# An antibody interface with a general secretion pathway domain protein

The target is a general secretion pathway domain protein from Bacillota, and the sequence used here may be a single domain of it. The site of interest is a mostly helical surface with adjoining loops.

Target sequence: MGPLIKEEVGQYIEQRMKQAGAKMPIFTPAALEAIALQSQGLPRVINTLATTCLLYGCQLKKEQIDEEIVRMAVEEMGH

The binder is an antibody Fv, whose heavy and light chains each carry three binding loops, or CDRs.

Starting design: VH: QVQLVQSGAEVKKPGASVKVSCKASGYSDYIYLYNWMRQAPGQGLEWMGWIFDFGGYIKYADKFQGRVTFTLDTSISTAYMELSRLRSDDTAVYYCARPALQDGNEHYWGQGTLVTVSS VL: DVVMTQSPLSLPVTLGQPASISCRSSQSLLLSDGNNILHWYLQKPGQSPQLLIYKASNRASGVPDRFSGSGSGTDFTLKISRVEAEDVGVYYCMQSLKVPLTFGQGTKLEIK

Numbering runs sequentially along each chain and follows no antibody scheme. All structures and binding outcomes here come from computation, and none has been measured. Each trial mutates the current lead, the best design so far. At first this is the starting design, which has no reliable predicted placement on the target.

## The light-chain loops and their heavy-chain neighbours

Trial 1 combines heavy p.Tyr30Ile in CDR-H1 with light p.Leu31Lys and p.Ser32His in CDR-L1. The old residues have no assignable contacts. The variant is predicted to associate less readily than the current lead and is dropped. Its placement is also uncertain, so contacts cannot explain the loss.

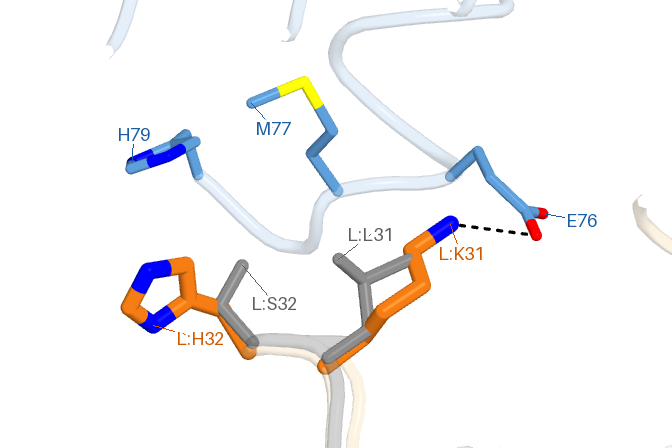
Light p.Leu31Lys and p.Ser32His, with old side chains in gray, new ones in orange, and target Glu76, Met77 and His79 in blue. The close-ups each come from a single predicted structure, whose polar contacts are dashed; a bond that most other predictions lack is treated as absent in the text.

Trial 2, heavy p.Asn105Val, exchanges a polar amide in CDR-H3 for a branched hydrocarbon. Of the two designs, the better predicted binder is the current lead. Neither can be placed reliably, which leaves the reason open.

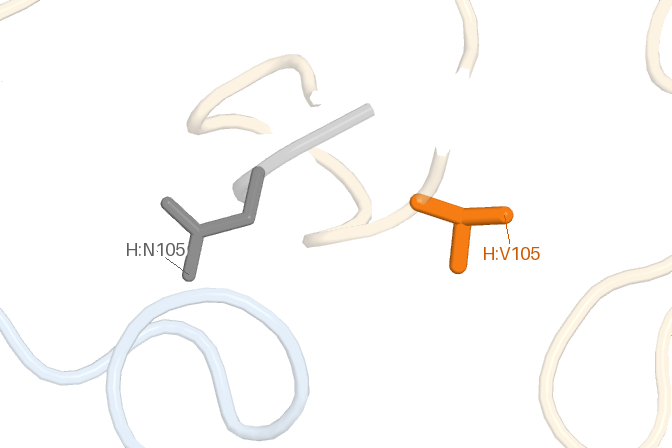
Heavy p.Asn105Val, with no target residue near enough to draw.

Trial 3, light p.Ser32Met, replaces a small hydroxyl side chain in CDR-L1 with a long, nonpolar one. Relative to the current lead, this makes the modelled interaction weaker, so serine stays. The position may prefer a small polar residue, but neither design offers a dependable structure for checking this.

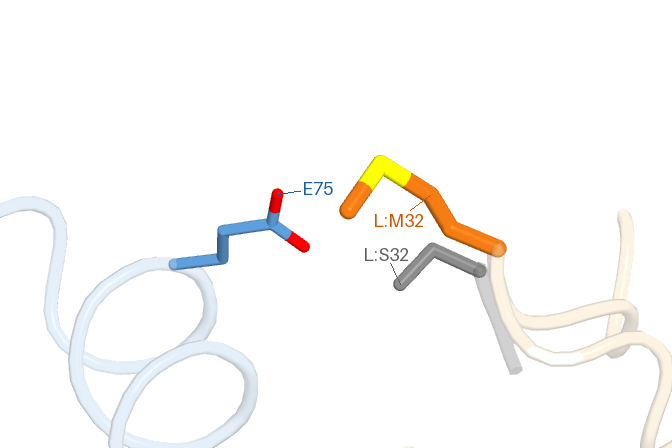
Light p.Ser32Met with target Glu75.

Trial 4, light p.Val99Asn, puts an amide in CDR-L3 in place of a valine whose contacts are unknown. The variant is predicted to associate more readily and becomes the current lead. The complex now has a well-defined arrangement, in which light Asn99 hydrogen-bonds to target Gln59. An amide can pair with glutamine as a valine side chain cannot, and this plausibly helps to seat the antibody.

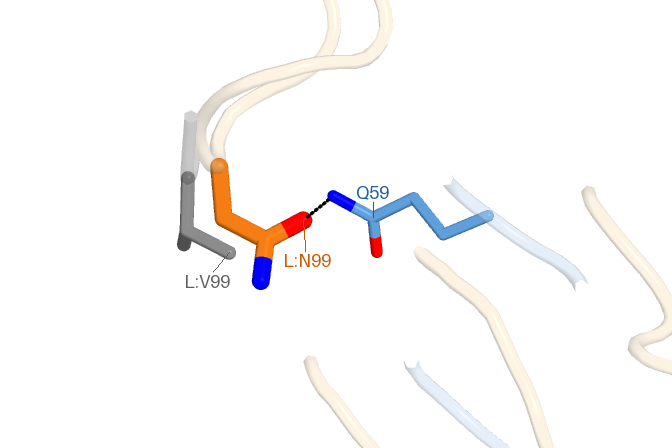
Light p.Val99Asn with target Gln59.

## The CDR-H2 aromatics and the surrounding loops

Trial 5 pairs heavy p.Tyr57Phe in CDR-H2 with light p.Tyr54Trp in the framework. Heavy Tyr57 rests against target Thr51 and Leu55, and light Tyr54 against target Lys61. Neither variant nor current lead is clearly the better predicted binder, so the lead stays.

Heavy Phe57 extends to target Thr48 and Thr52, while light Trp54 keeps the contact with target Lys61 and heavy His107 joins it there. Both mutations preserve an aromatic face, which probably does much the same job as before.

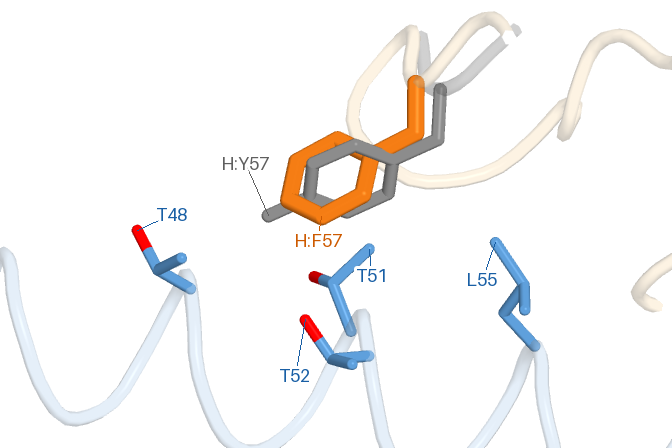
Heavy p.Tyr57Phe with target Thr48, Thr51, Thr52 and Leu55.

Trial 6 combines heavy p.Phe52Tyr, heavy p.Pro99Arg and light p.Lys55Arg. Heavy Phe52, in CDR-H2, lies against target Thr51, Leu54 and Leu55, and heavy Pro99, in CDR-H3, grazes target Cys58 and Lys61. Light Lys55, in CDR-L2, lies along target Lys61 and hydrogen-bonds to its backbone.

Together the mutations make the predicted interaction far weaker than the current lead's, and they are discarded. No reliable placement remains. A hydroxyl among leucines or a bulky positive charge near target Lys61 could be costly, but their effects cannot be separated.

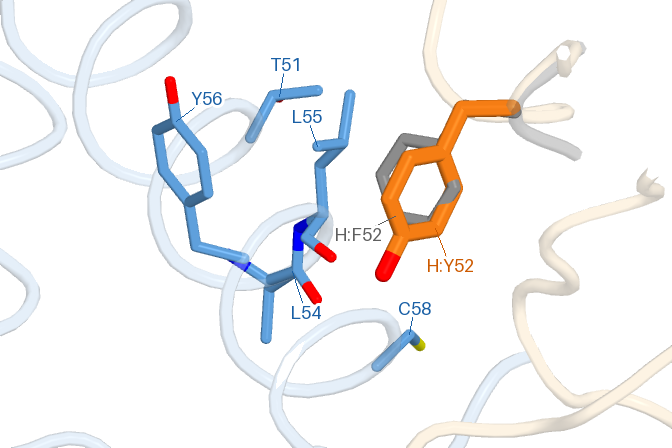
Heavy p.Phe52Tyr with target Thr51, Leu54, Leu55, Tyr56 and Cys58.

Trial 7, light p.Leu31Gly, removes a CDR-L1 side chain that only brushes target Leu60, Lys62, Glu68 and Met72. The variant is predicted to associate far less readily than the current lead, so leucine stays. The complex loses its definite arrangement, which such faint contacts hardly explain. Leucine may support the loop's shape, whereas flexible glycine may loosen it.

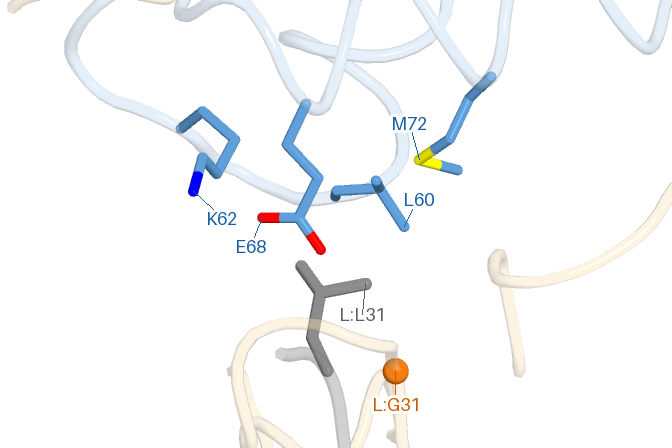
Light p.Leu31Gly with target Leu60, Lys62, Glu68 and Met72.

Trial 8, heavy p.Gly104Leu, adds a side chain where CDR-H3 just reaches target Lys61. Neither design emerges as the better predicted binder, and the current lead is retained. Heavy Leu104 meets target Gly57 and Cys58, and CDR-H1 gains contact with target Ala20. However, heavy Asp29 leaves target Lys23 and heavy Leu101 leaves target Gly57, so gains and losses may cancel.

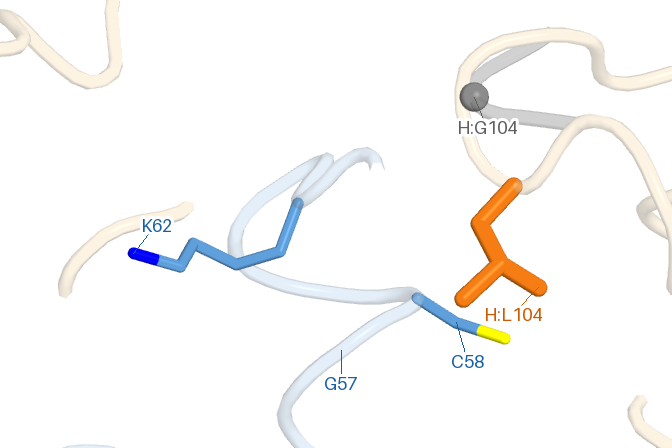
Heavy p.Gly104Leu with target Gly57, Cys58 and Lys62.

Trial 9 joins heavy p.Phe52Thr with heavy p.Asn105Ser. The phenylalanine covers target Thr51, Leu54 and Leu55, while the asparagine skims target Lys61. Relative to the current lead, the computed interaction is neither appreciably stronger nor weaker, and the pair is not kept.

Heavy Thr52 holds only target Thr51, and heavy Ser105 has no lasting partner. The antibody shifts, bringing heavy Ile31 and Leu33 onto target Leu54, which may compensate for the missing ring.

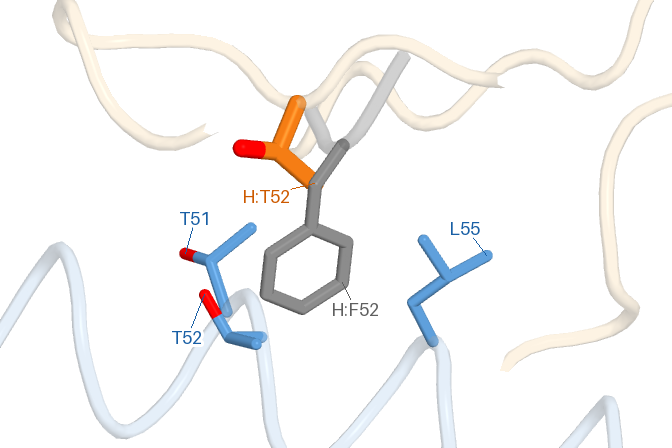
Heavy p.Phe52Thr with target Thr51, Thr52 and Leu55.

Trial 10 combines heavy p.Gly55Leu in CDR-H2 with light p.Ser96Tyr in CDR-L3. The glycine grazes target Thr51. The serine nestles against target Gln59, with hydrogen bonds involving the backbone of each. The variant is expected to associate far less readily than the current lead and is dropped. It has no dependable placement. Tyrosine may crowd the close fit around target Gln59, although losing a loop glycine could also be responsible.

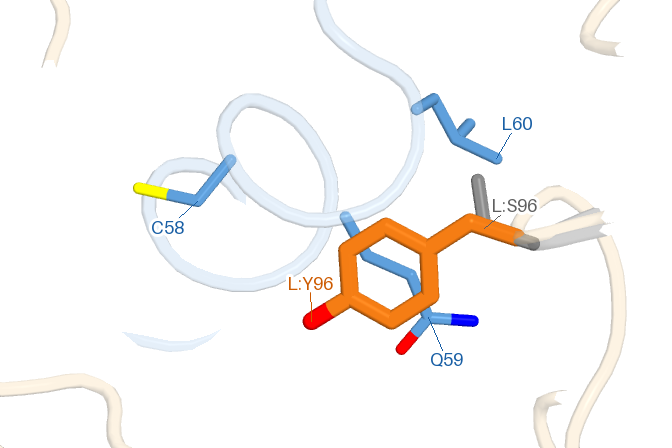
Light p.Ser96Tyr with target Cys58, Gln59 and Leu60.

Trial 11 makes heavy p.Phe52Val and p.Tyr57Phe. Both original rings touch target Thr51 and Leu55, and heavy Phe52 also reaches target Leu54. Of variant and current lead, neither is predicted to bind clearly better, so the lead stands. Heavy Val52 retains target Thr51 and Leu55, heavy Phe57 retains Leu55, and heavy Pro99 settles against target Cys58. A smaller hydrophobic residue seems adequate at heavy position 52 in this setting.

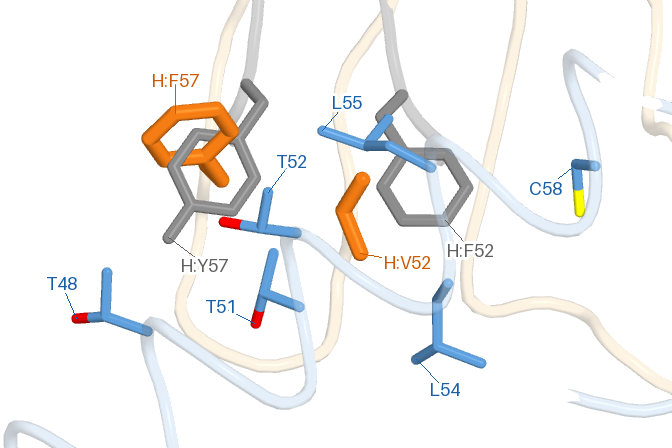
Heavy p.Phe52Val and p.Tyr57Phe with target Thr48, Thr51, Thr52, Leu54, Leu55 and Cys58.

Trial 12 isolates heavy p.Tyr57Phe, removing the hydroxyl from the ring beside target Thr51 and Leu55. The modelled interaction is about as strong as the current lead's, and tyrosine stays. Phenylalanine keeps those partners and adds target Thr52, suggesting that the hydroxyl contributes little.

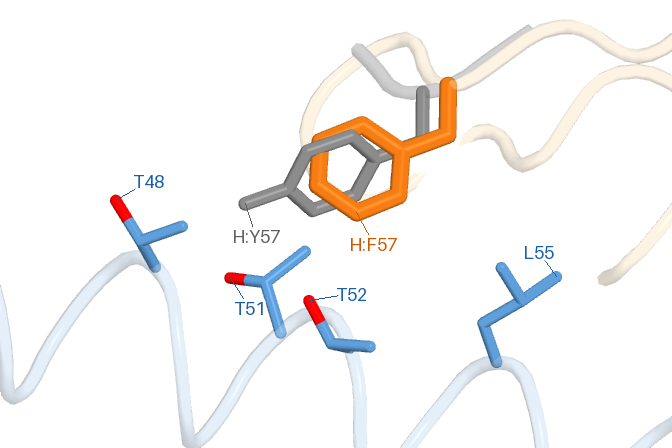
Heavy p.Tyr57Phe with target Thr48, Thr51, Thr52 and Leu55.

## CDR-H3, CDR-L1 and the heavy-chain packing surface

Trial 13, heavy p.Gly104Pro, replaces the CDR-H3 glycine that lightly touches target Lys61. The variant is predicted to associate more readily and becomes the current lead. Heavy Pro104 makes no persistent target contact, so direct packing does not explain the gain. Proline restricts the backbone much more than glycine or leucine does, and it may hold the loop in a useful shape.

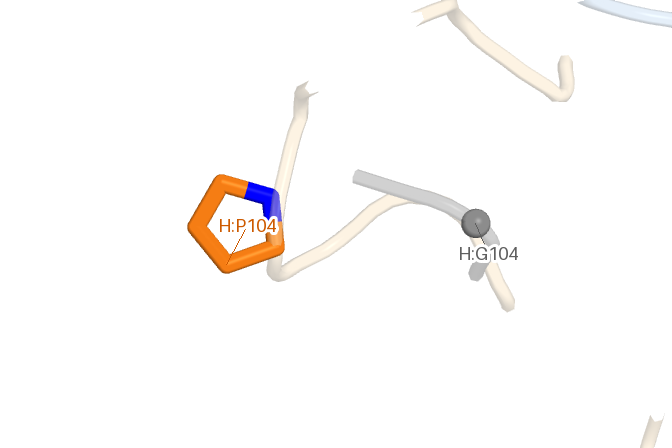
Heavy p.Gly104Pro, with no target residue near enough to draw.

Trial 14 combines light p.Ile37Met in CDR-L1 with light p.Leu97Phe in CDR-L3. The isoleucine presses against target Leu60, and the leucine brushes target Gln59 and Leu60. Of the two designs, the current lead is by far the better predicted binder and is kept. The variant cannot be placed with confidence. Both replacements are hydrophobic, so the likely problem is shape around target Leu60, though either could be the cause.

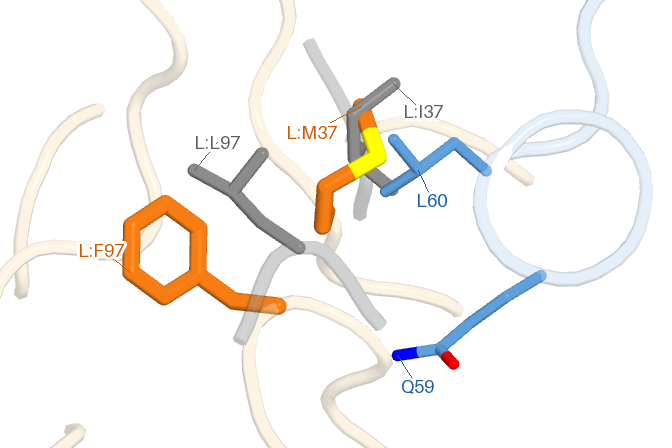
Light p.Ile37Met and p.Leu97Phe with target Gln59 and Leu60.

Trial 15 pairs heavy p.Tyr57Trp with light p.Asn35Asp in CDR-L1. The tyrosine lies on target Thr51 and Leu55, while the asparagine has no stable partner. The mutations make the predicted interaction stronger, and both enter the current lead.

Heavy Trp57 spreads across target Thr48, Thr51 and Thr52, and light Asp35 forms a salt bridge with target Lys62. Heavy Phe52 and Leu101 also gain contact with target Cys58. The broader ring and the complementary charge are both plausible contributors, but neither is tested alone.

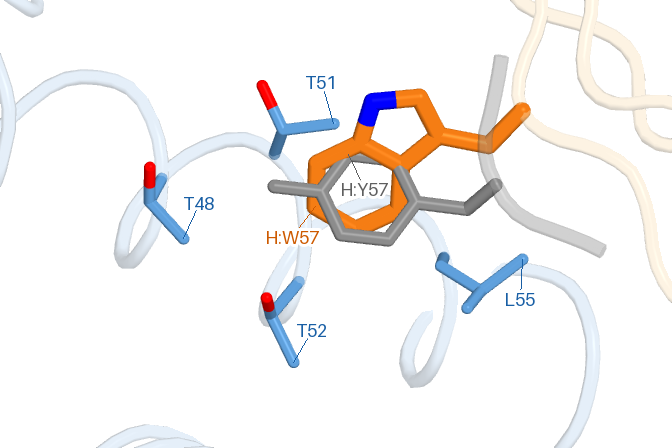
Heavy p.Tyr57Trp with target Thr48, Thr51, Thr52 and Leu55.

Trial 16 combines heavy p.Leu33Lys in CDR-H1 with light p.Asp35Asn. The leucine sits against target Leu55, Cys58 and Gln59, and the aspartate pairs with target Lys62. The variant is predicted to associate far less readily than the current lead and is discarded. Its placement becomes uncertain. Earlier leads were well placed with light Asn35, which casts suspicion on burying lysine in a largely nonpolar patch, but losing the salt bridge may contribute too.

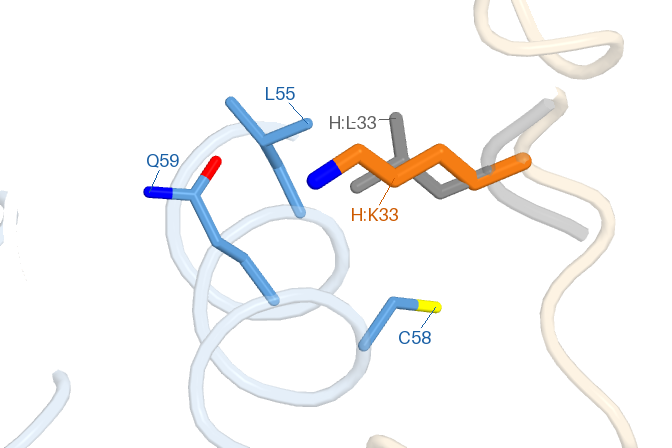
Heavy p.Leu33Lys with target Leu55, Cys58 and Gln59.

Trial 17 makes heavy p.Asp29Asn in CDR-H1 with heavy p.Pro99Thr and p.Gln102Ser in CDR-H3. The aspartate forms a salt bridge with target Lys23, and the proline grazes target Cys58 and Lys61. The glutamine rests on target Met24 and hydrogen-bonds to the backbone of Lys23 and Met24. Of the two designs, the variant is the better predicted binder and becomes the current lead.

Heavy Ser102 lies against target Glu63 and hydrogen-bonds to its backbone. Heavy Asn29 only skims target Ala20 and Gly21, and heavy Thr99 keeps proline's faint contacts. Elsewhere, heavy Tyr30 gains target Gly21 and Ala22, heavy Pro104 gains target Lys61, and light Leu31 loses its packing against target Met72. A better overall loop fit may outweigh the lost salt bridge, but no single mutation can be credited.

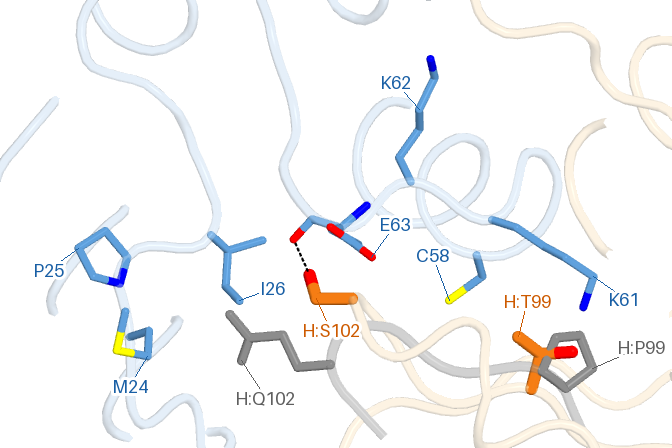
Heavy p.Gln102Ser and p.Pro99Thr with target Met24, Pro25, Ile26, Cys58, Lys61, Lys62 and Glu63.

## The interface as a whole

The trial 17 design is the best overall, with a confidently modelled interface and far better predicted binding than the start. It carries heavy p.Asp29Asn, p.Tyr57Trp, p.Pro99Thr, p.Gln102Ser and p.Gly104Pro, with light p.Asn35Asp and p.Val99Asn.

Final design: VH: QVQLVQSGAEVKKPGASVKVSCKASGYSNYIYLYNWMRQAPGQGLEWMGWIFDFGGWIKYADKFQGRVTFTLDTSISTAYMELSRLRSDDTAVYYCARTALSDPNEHYWGQGTLVTVSS VL: DVVMTQSPLSLPVTLGQPASISCRSSQSLLLSDGDNILHWYLQKPGQSPQLLIYKASNRASGVPDRFSGSGSGTDFTLKISRVEAEDVGVYYCMQSLKNPLTFGQGTKLEIK

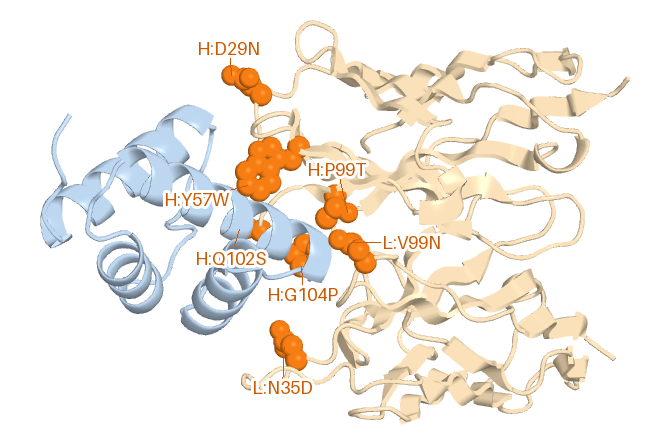
The final complex, with the target in pale blue, the binder in pale orange, and side chains that differ from the start as orange spheres.

The predictions favor hydrophobic cover for the target helix from Thr48 to Cys58, supplied by heavy Leu33, Trp50, Phe52, Phe54, Trp57 and Leu101. Heavy position 52 tolerates smaller residues in the combinations tried, and position 57 accepts different aromatic rings. Target Gln59 appears to want hydrogen-bonding partners, here heavy Trp50 and the compact light Ser96 and Asn99, while light Ile37 fits against neighbouring target Leu60.

At the target's charged loop, the predictions favor packing and hydrogen bonds around Lys61, from light Tyr54, light Lys55 and heavy His107, and negative charge facing Lys62, from light Asp33 and Asp35. A small polar residue suits light position 32, where serine hydrogen-bonds to target Glu68, and proline is preferred at heavy position 104.

Single mutations argue against glycine at light 31, methionine at light 32 and valine at heavy 105. Less certainly, because the evidence comes from combined mutations, the predictions favor keeping positive charge out of heavy positions 33 and 99 and avoiding bulkier or reshaped side chains around target Gln59 and Leu60.